# Mutations in a minibinder against hydrogenase maturation protease

The target was a hydrogenase maturation protease from Actinomycetes.

Target sequence: MTVVIGIGNPYRCDDGIGPAVANQVRRLSLPDVEVVIADGEPVQLLDAWTGVELAIVIDAVLCAPAEPGRIHRTDLEGISTLPAATSSHGLGVPEAVLLGAALDRLPARLVVYAVEAASLDFGTALSPPVTAAVPEVVAAVLDEIAKEKSCPPAPRSTT

Starting binder sequence: PVSYDEMVEIAKEIIDRDLTLDEVEALLEEKGVTYYVWYSKNVAMNFIRFENDKYEVKVYFDKDNYALQSFVKEKDGNGLPLVAFAGPAFQ

Predicted starting complex, target first:
Amino acid sequence: MTVVIGIGNPYRCDDGIGPAVANQVRRLSLPDVEVVIADGEPVQLLDAWTGVELAIVIDAVLCAPAEPGRIHRTDLEGISTLPAATSSHGLGVPEAVLLGAALDRLPARLVVYAVEAASLDFGTALSPPVTAAVPEVVAAVLDEIAKEKSCPPAPRSTT
Amino acid sequence: PVSYDEMVEIAKEIIDRDLTLDEVEALLEEKGVTYYVWYSKNVAMNFIRFENDKYEVKVYFDKDNYALQSFVKEKDGNGLPLVAFAGPAFQ
């Protein structure tokens, strides 16, 4: 069982990256994959990921200086390595991990994709660099799911 | 060995031409590229993988075996693609 969690508000420009990626993943209709759109509240995240084998979270982050569209990937062991400067919208993930650890409500694996935003102003459009990041994050999500413990080793070679 | 630039060109061509699994195999064979075909039960998709010492390319195919997405990443990197291409199904 895998859950893909898109965090963000699609009406706040680049804060829509999580929902945008999550919606594309939903269209793939992957077996045993649940897709959730969330606002980042820690209890909501715990409810979404408790008991799952793999939880994948996509969220926007603000960095200073910013490199919009840049993607950061981290896991449970490295959650503290996310850019700390970001806060304002969006990374209740470290708080949810701390709470989940205390309550024994963590997924077996957690992967977080944080995408640097150019703008969180009111608006429905992703900025150009964040738009360009969408296929990269979707590819990363797909590959993360595909290799999870059921990737059969039956290679074909033309050598 | 296939260079990074060749990997990106191949990954892009596969998506731009909307190639099937069989057509990608033919393309890679024509170019003399060693590749592997796998099936992932987790995503219910065939995929092709080929690599050099530092990079790998993966191509995932939809249920009709048309190229859905291709990307290039570092084999020992952080798990993120350096570049990715998405087929019409995402548009």
């Amino acid at each position: 069982m895998t859950v893909v969690i898109g965090i963000g508000n699609p009406y706040r420009c680049d804060d829509g990256i999580g929902p945008a990626v999550a919606n594309q993943v939903r269209r793939l209709s992957l077996p045993d994959v649940e897709v959730v759109i969330a606002d980042g509240e820690p209890v909501q995240l715990l409810d979404a990921w408790t008991g799952v084998e793999l939880a994948i979270v996509i969220d926007a982050v603000l960095c200073a200086p910013a490199e919009p569209g840049r993607i950061h990937r981290t896991d449970l062991e490295g959650i503290s390595t996310l850019p700390a400067a970001t806060s304002s919208h969006g990374l209740g993930v470290p708080e949810a991990v701390l709470l989940g650890a205390a309550l024994d409500r963590l997924p077996a694996r957690l992967v977080v994709y944080a995408v640097e935003a150019a703008s969180l102003d009111f608006g429905t459009a992703l900025s150009p660099p964040v738009t360009a990041a969408v296929p990269e994050v979707v590819a990363a999500v797909l590959d993360e799911i595909a290799k999870e413990k059921s990737c059969p080793p039956a290679p074909r070679s033309t050598t | 060995p296939v260079s990074y630039d060749e990997m990106v060109e191949i990954a892009k061509e596969i998506i731009d031409r909307d190639l099937t699994l069989d057509e990608v195999e033919a393309l890679l064979e024509e170019k003399g590229v060693t590749y592997y075909v796998w099936y992932s039960k987790n995503v219910a998709m065939n995929f092709i993988r080929f690599e050099n010492d530092k990079y790998e390319v993966k191509v995932y195919f939809d249920k009709d075996n048309y190229a859905l997405q291709s990307f290039v990443k570092e084999k020992d990197g952080n798990g993120l693609p350096l570049v990715a291409f998405a087929g019409p199904a995402f548009q």

All structures and binding effects described here were predicted by computation, and none was measured.

## N42S

The binder mutation N42S lowered computed binding. In the starting design, this loop asparagine hydrogen-bonded to the backbone of target I145 and lay against I145 and A146. The mutant could not be placed reliably on the target, perhaps because the shorter serine fell short of that backbone. The starting design remained the incumbent.

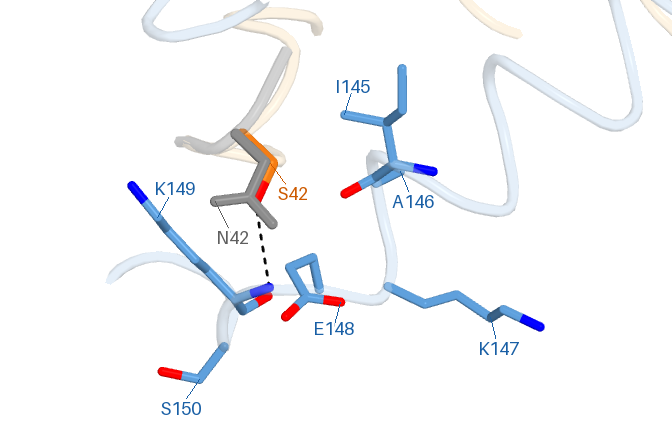
N42S near target residues I145 to S150, with the old side chain in gray, the new one in orange and the target's residues in blue. Only one of the repeated predictions is pictured each time, with dashes for its possible hydrogen bonds; the text counts only contacts that most of the models share.

## A44W/Y60M

Computed binding fell sharply with A44W/Y60M, and neither mutation was kept. Binder A44, on strand 2, had rested against target P31, while Y60, on strand 3, had covered target L142, D143 and A146 and hydrogen-bonded to D143. No dependable complex emerged. Tryptophan may have been too bulky or methionine a poor substitute for a ring, but their effects could not be separated.

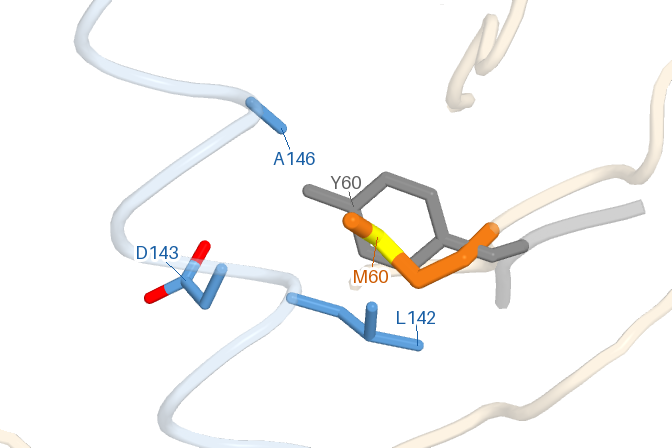
Y60M beside target L142, D143 and A146.

## E29G/L68I

E29G/L68I sent computed binding far down and was discarded. Binder E29, in helix 2, had only grazed target T158, whereas L68, on strand 4, had met target L28. The mutant's placement was uncertain. Glycine can destabilize a helix, and isoleucine branches closer to the backbone than leucine, so either mutation could have been responsible.

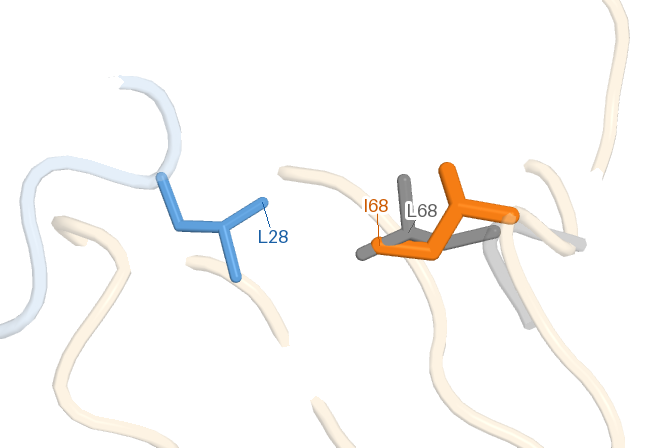
L68I beside target L28, with the mutant superimposed on the incumbent's pose.

## L80V

With L80V, computed binding dropped steeply, leaving the incumbent in place. The binder's loop leucine had reached I71, R73 and Y113 on the target's strands. Valine is also hydrophobic but has one carbon fewer and may have covered too little of this patch, although the predicted complex was too uncertain to show it.

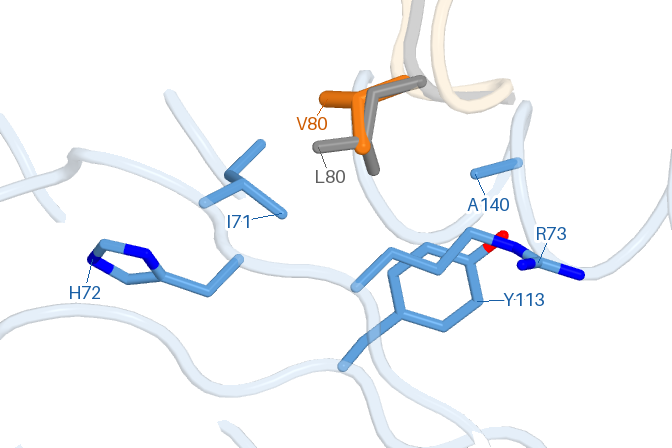
L80V among target I71, H72, R73, Y113 and A140.

## Y36M

Computed binding went down with Y36M, which was not retained. On the binder's first strand, Y36 had leaned against target P155. Aromatic rings make good partners for proline, and flexible methionine probably could not supply the same flat surface. The mutant had no well-defined binding mode.

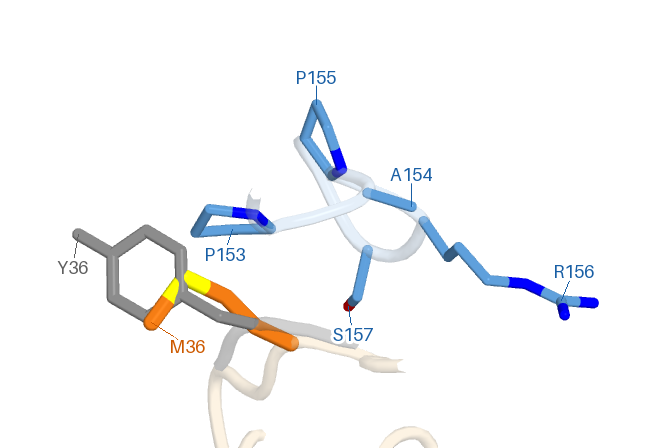
Y36M alongside target residues P153 to S157.

## L80I/F90L

L80I/F90L raised computed binding. In one binder loop, I80 kept the contacts with target I71 and R73 and exchanged Y113 for H72. In another, F90 had touched target Q24, L28 and V138; L90 stayed against L28 and formed a backbone hydrogen bond to Q24.

Both sites remained hydrophobic, so a better fit of shape was a plausible explanation, though neither mutation could be credited alone. The double mutant became the incumbent.

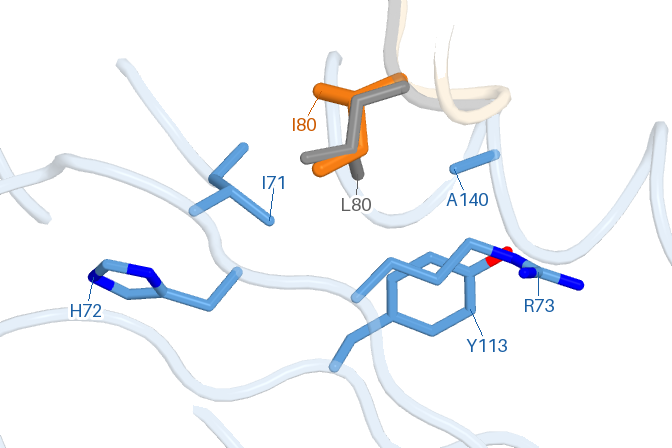
L80I among target I71, H72, R73, Y113 and A140.

## Y39H

On the new incumbent, Y39H caused a large fall in computed binding and was dropped. Binder Y39, on strand 1, had made only marginal contact with target E148, yet the histidine mutant could not be positioned with confidence. That faint contact did not explain the loss.

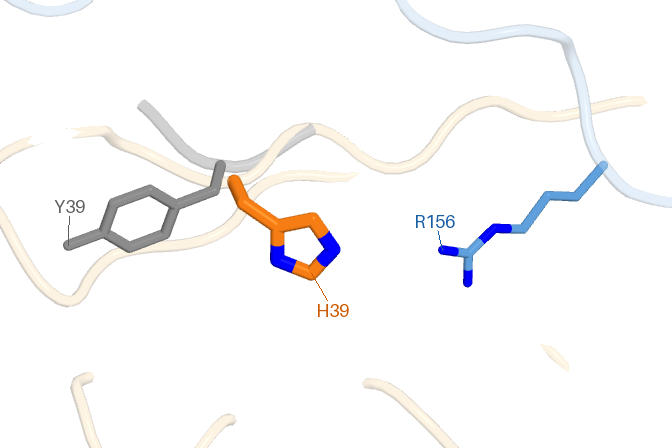
Y39H and target R156, with the mutant overlaid on the incumbent's pose.

## G79W

Computed binding went far down with G79W, and glycine was retained. This binder loop residue had just brushed target A140, and the mutant gave no trustworthy arrangement. Glycine permits backbone angles that other residues disfavor, so tryptophan may have distorted or crowded the loop carrying I80.

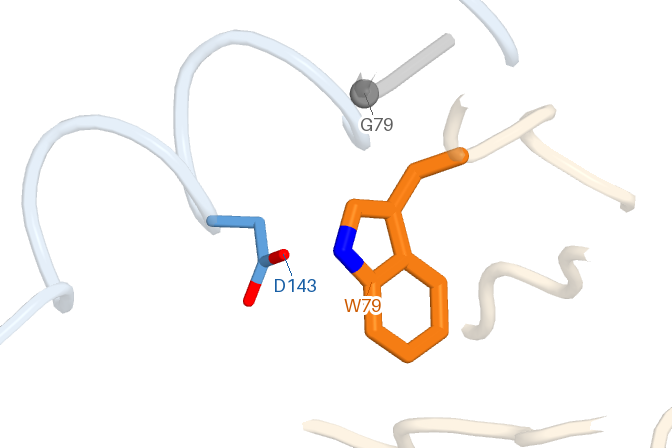
G79W near target D143, with the mutant placed in the incumbent's pose.

## V43M

V43M reduced computed binding and was set aside. The binder's loop valine had nestled among target L30, L142, I145 and A146. The mutant was modelled in a different orientation, with its methionine against the target's own V43, L46, D47 and R105. The longer side chain may not have fitted the original hydrophobic site.

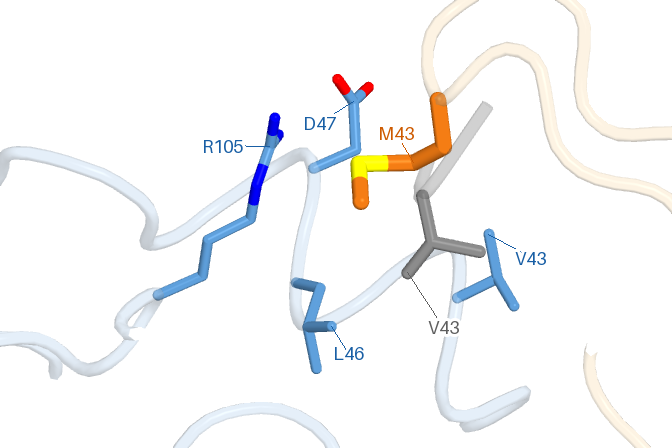
V43M with target V43, L46, D47 and R105, with the incumbent binder superimposed on the mutant's pose.

## S40V

A steep decline in computed binding followed S40V, so serine stayed. Binder S40, on strand 1, had hydrogen-bonded to the backbone of target A146. Valine lacks the hydroxyl and adds bulk, either of which might explain why the mutant found no convincing position on the target.

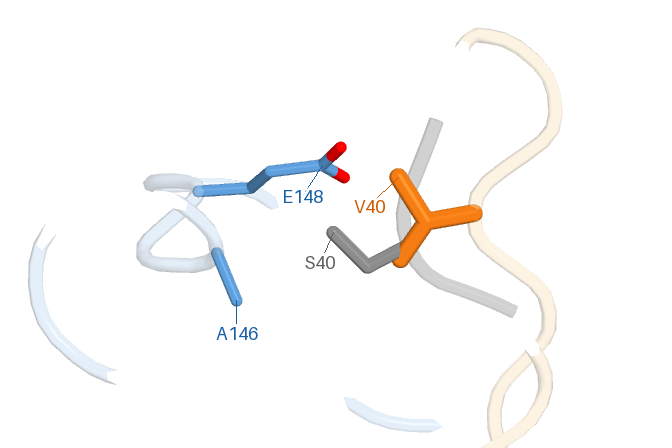
S40V near target A146 and E148, with the mutant aligned to the incumbent's pose.

## L90S

L90S brought computed binding down heavily and was rejected. Binder L90 had combined a backbone hydrogen bond to target Q24 with nonpolar contact to target L28. The mutant's interface was unresolved. Because serine could in principle make the same backbone bond, the loss of hydrophobic surface seemed the likelier cause.

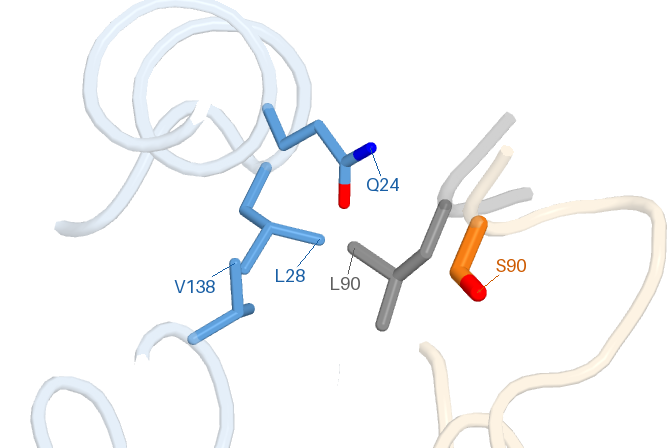
L90S beside target Q24, L28 and V138, with the mutant overlaid on the incumbent's pose.

## Y35V

Computed binding was much lower with Y35V, which was not carried forward. The binder's loop tyrosine had lain along target R156 and S157, with a hydrogen bond between its main chain and that of R156. The ring may have steadied this pairing in a way valine could not, but no reliable mutant complex was available to confirm it.

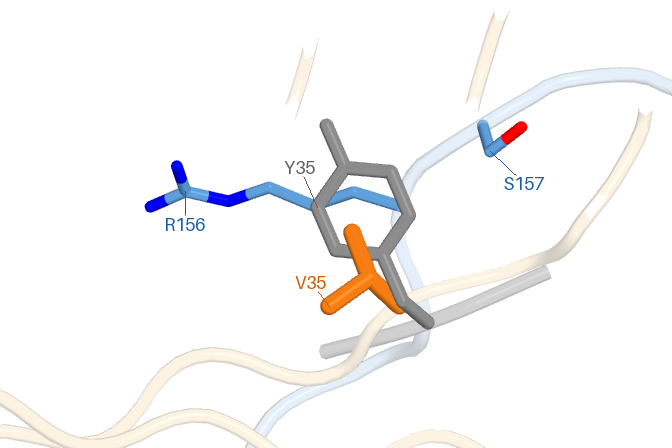
Y35V beside target R156 and S157, with the mutant shown in the incumbent's pose.

## N78A

N78A cut computed binding severely, and the incumbent stood. Binder N78 had scarcely reached target R73, too little contact to account for the result or for the mutant's uncertain placement. Asparagine often stabilizes turns, so a role in shaping this loop was possible.

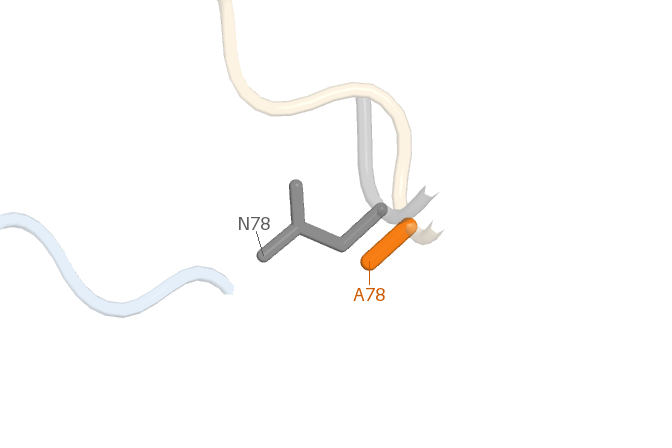
N78A with the mutant superimposed on the incumbent's pose, where no target residue was near enough to draw.

## A44G/N78R

With A44G/N78R, computed binding fell far below the incumbent's, and both mutations were discarded. Glycine removed the binder methyl group next to target P31, and arginine introduced a positive charge where asparagine had skimmed target R73. No credible complex was predicted. Since N78A alone had also been costly, loss of the asparagine might have sufficed without charge repulsion; the share of A44G remained unknown.

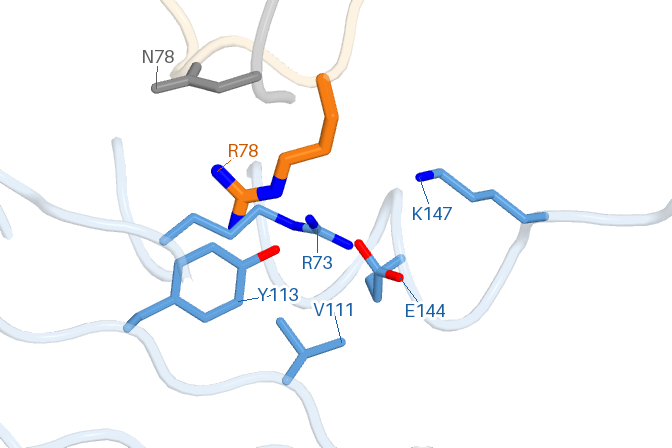
N78R among target R73, V111, Y113, E144 and K147, with the mutant aligned to the incumbent's pose.

## Y60F

Computed binding rose sharply with Y60F. Removing the hydroxyl eliminated the hydrogen bond to target D143, but the ring stayed against target L142 and A146. Elsewhere, binder Q69 gained contact with target V138.

The ring thus appeared to be the useful part of the residue. A hydroxyl is costly to withdraw from water, and its bond may not have repaid that cost on this largely nonpolar helix face. Y60F joined L80I/F90L in the incumbent.

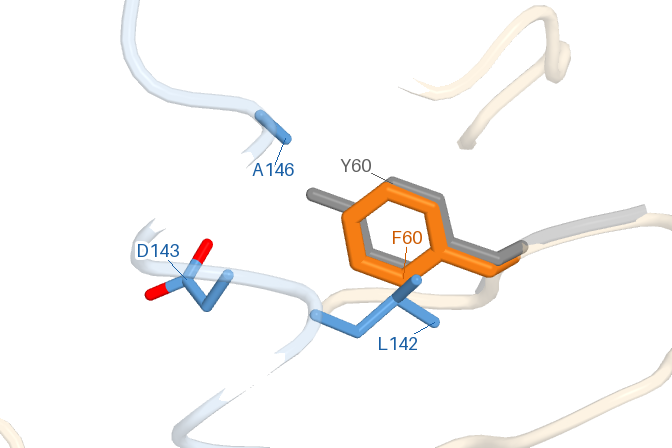
Y60F beside target L142, D143 and A146.

## F47I

F47I moved computed binding up and was kept. On the binder's second strand, F47 had made no consistent contact with the target, and I47 only brushed target A146. Binder S40 lost its hydrogen bond to the A146 backbone, and binder V43 lost contact with target L30. These changes did not explain the gain, which may have come from altered packing within the binder.

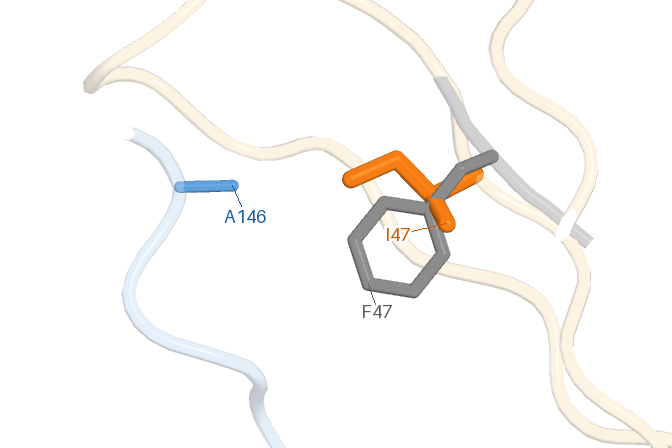
F47I near target A146.

## F47I/Y60F/L80I/F90L

The best design overall carried F47I/Y60F/L80I/F90L. Its computed binding was far above that of the start, and its interface was predicted with confidence.

Final binder sequence: PVSYDEMVEIAKEIIDRDLTLDEVEALLEEKGVTYYVWYSKNVAMNIIRFENDKYEVKVFFDKDNYALQSFVKEKDGNGIPLVAFAGPALQ

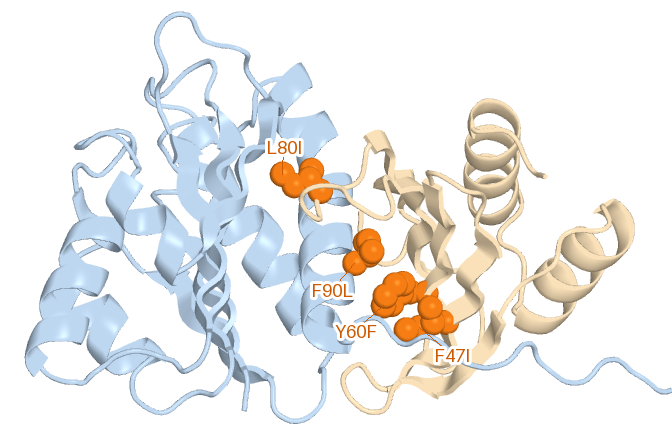
The whole final complex, with the target in pale blue, the binder in pale orange and the side chains that differ from the start as orange spheres.

The predictions favored a binder that covered the target's helical stretch from P135 to A146 with closely fitted nonpolar groups. Binder F60 supplied a ring without a hydroxyl against target L142, D143 and A146, accompanied along the helix by binder F71 and the compact V43. Polar contacts complemented these: binder K58 and K73 formed salt bridges with target D143, N42 bonded to the target backbone at I145, and Q69 did so at P135 and A139.

Around that center, the predictions favored aliphatic side chains, with binder I80 against target I71, H72 and R73, and binder L68 and L90 against target L28. They also preferred tyrosines at binder positions 35 and 36, along the target's proline-rich tail, and isoleucine over phenylalanine at position 47.

The changes predicted to weaken binding included shortening binder residues 42 or 80, lengthening 43, making 90 small and polar, and putting valine at 40. Binder Y39, N78 and G79 also appeared best left alone, since the replacements tried there greatly lowered computed binding even though those residues had hardly touched the target.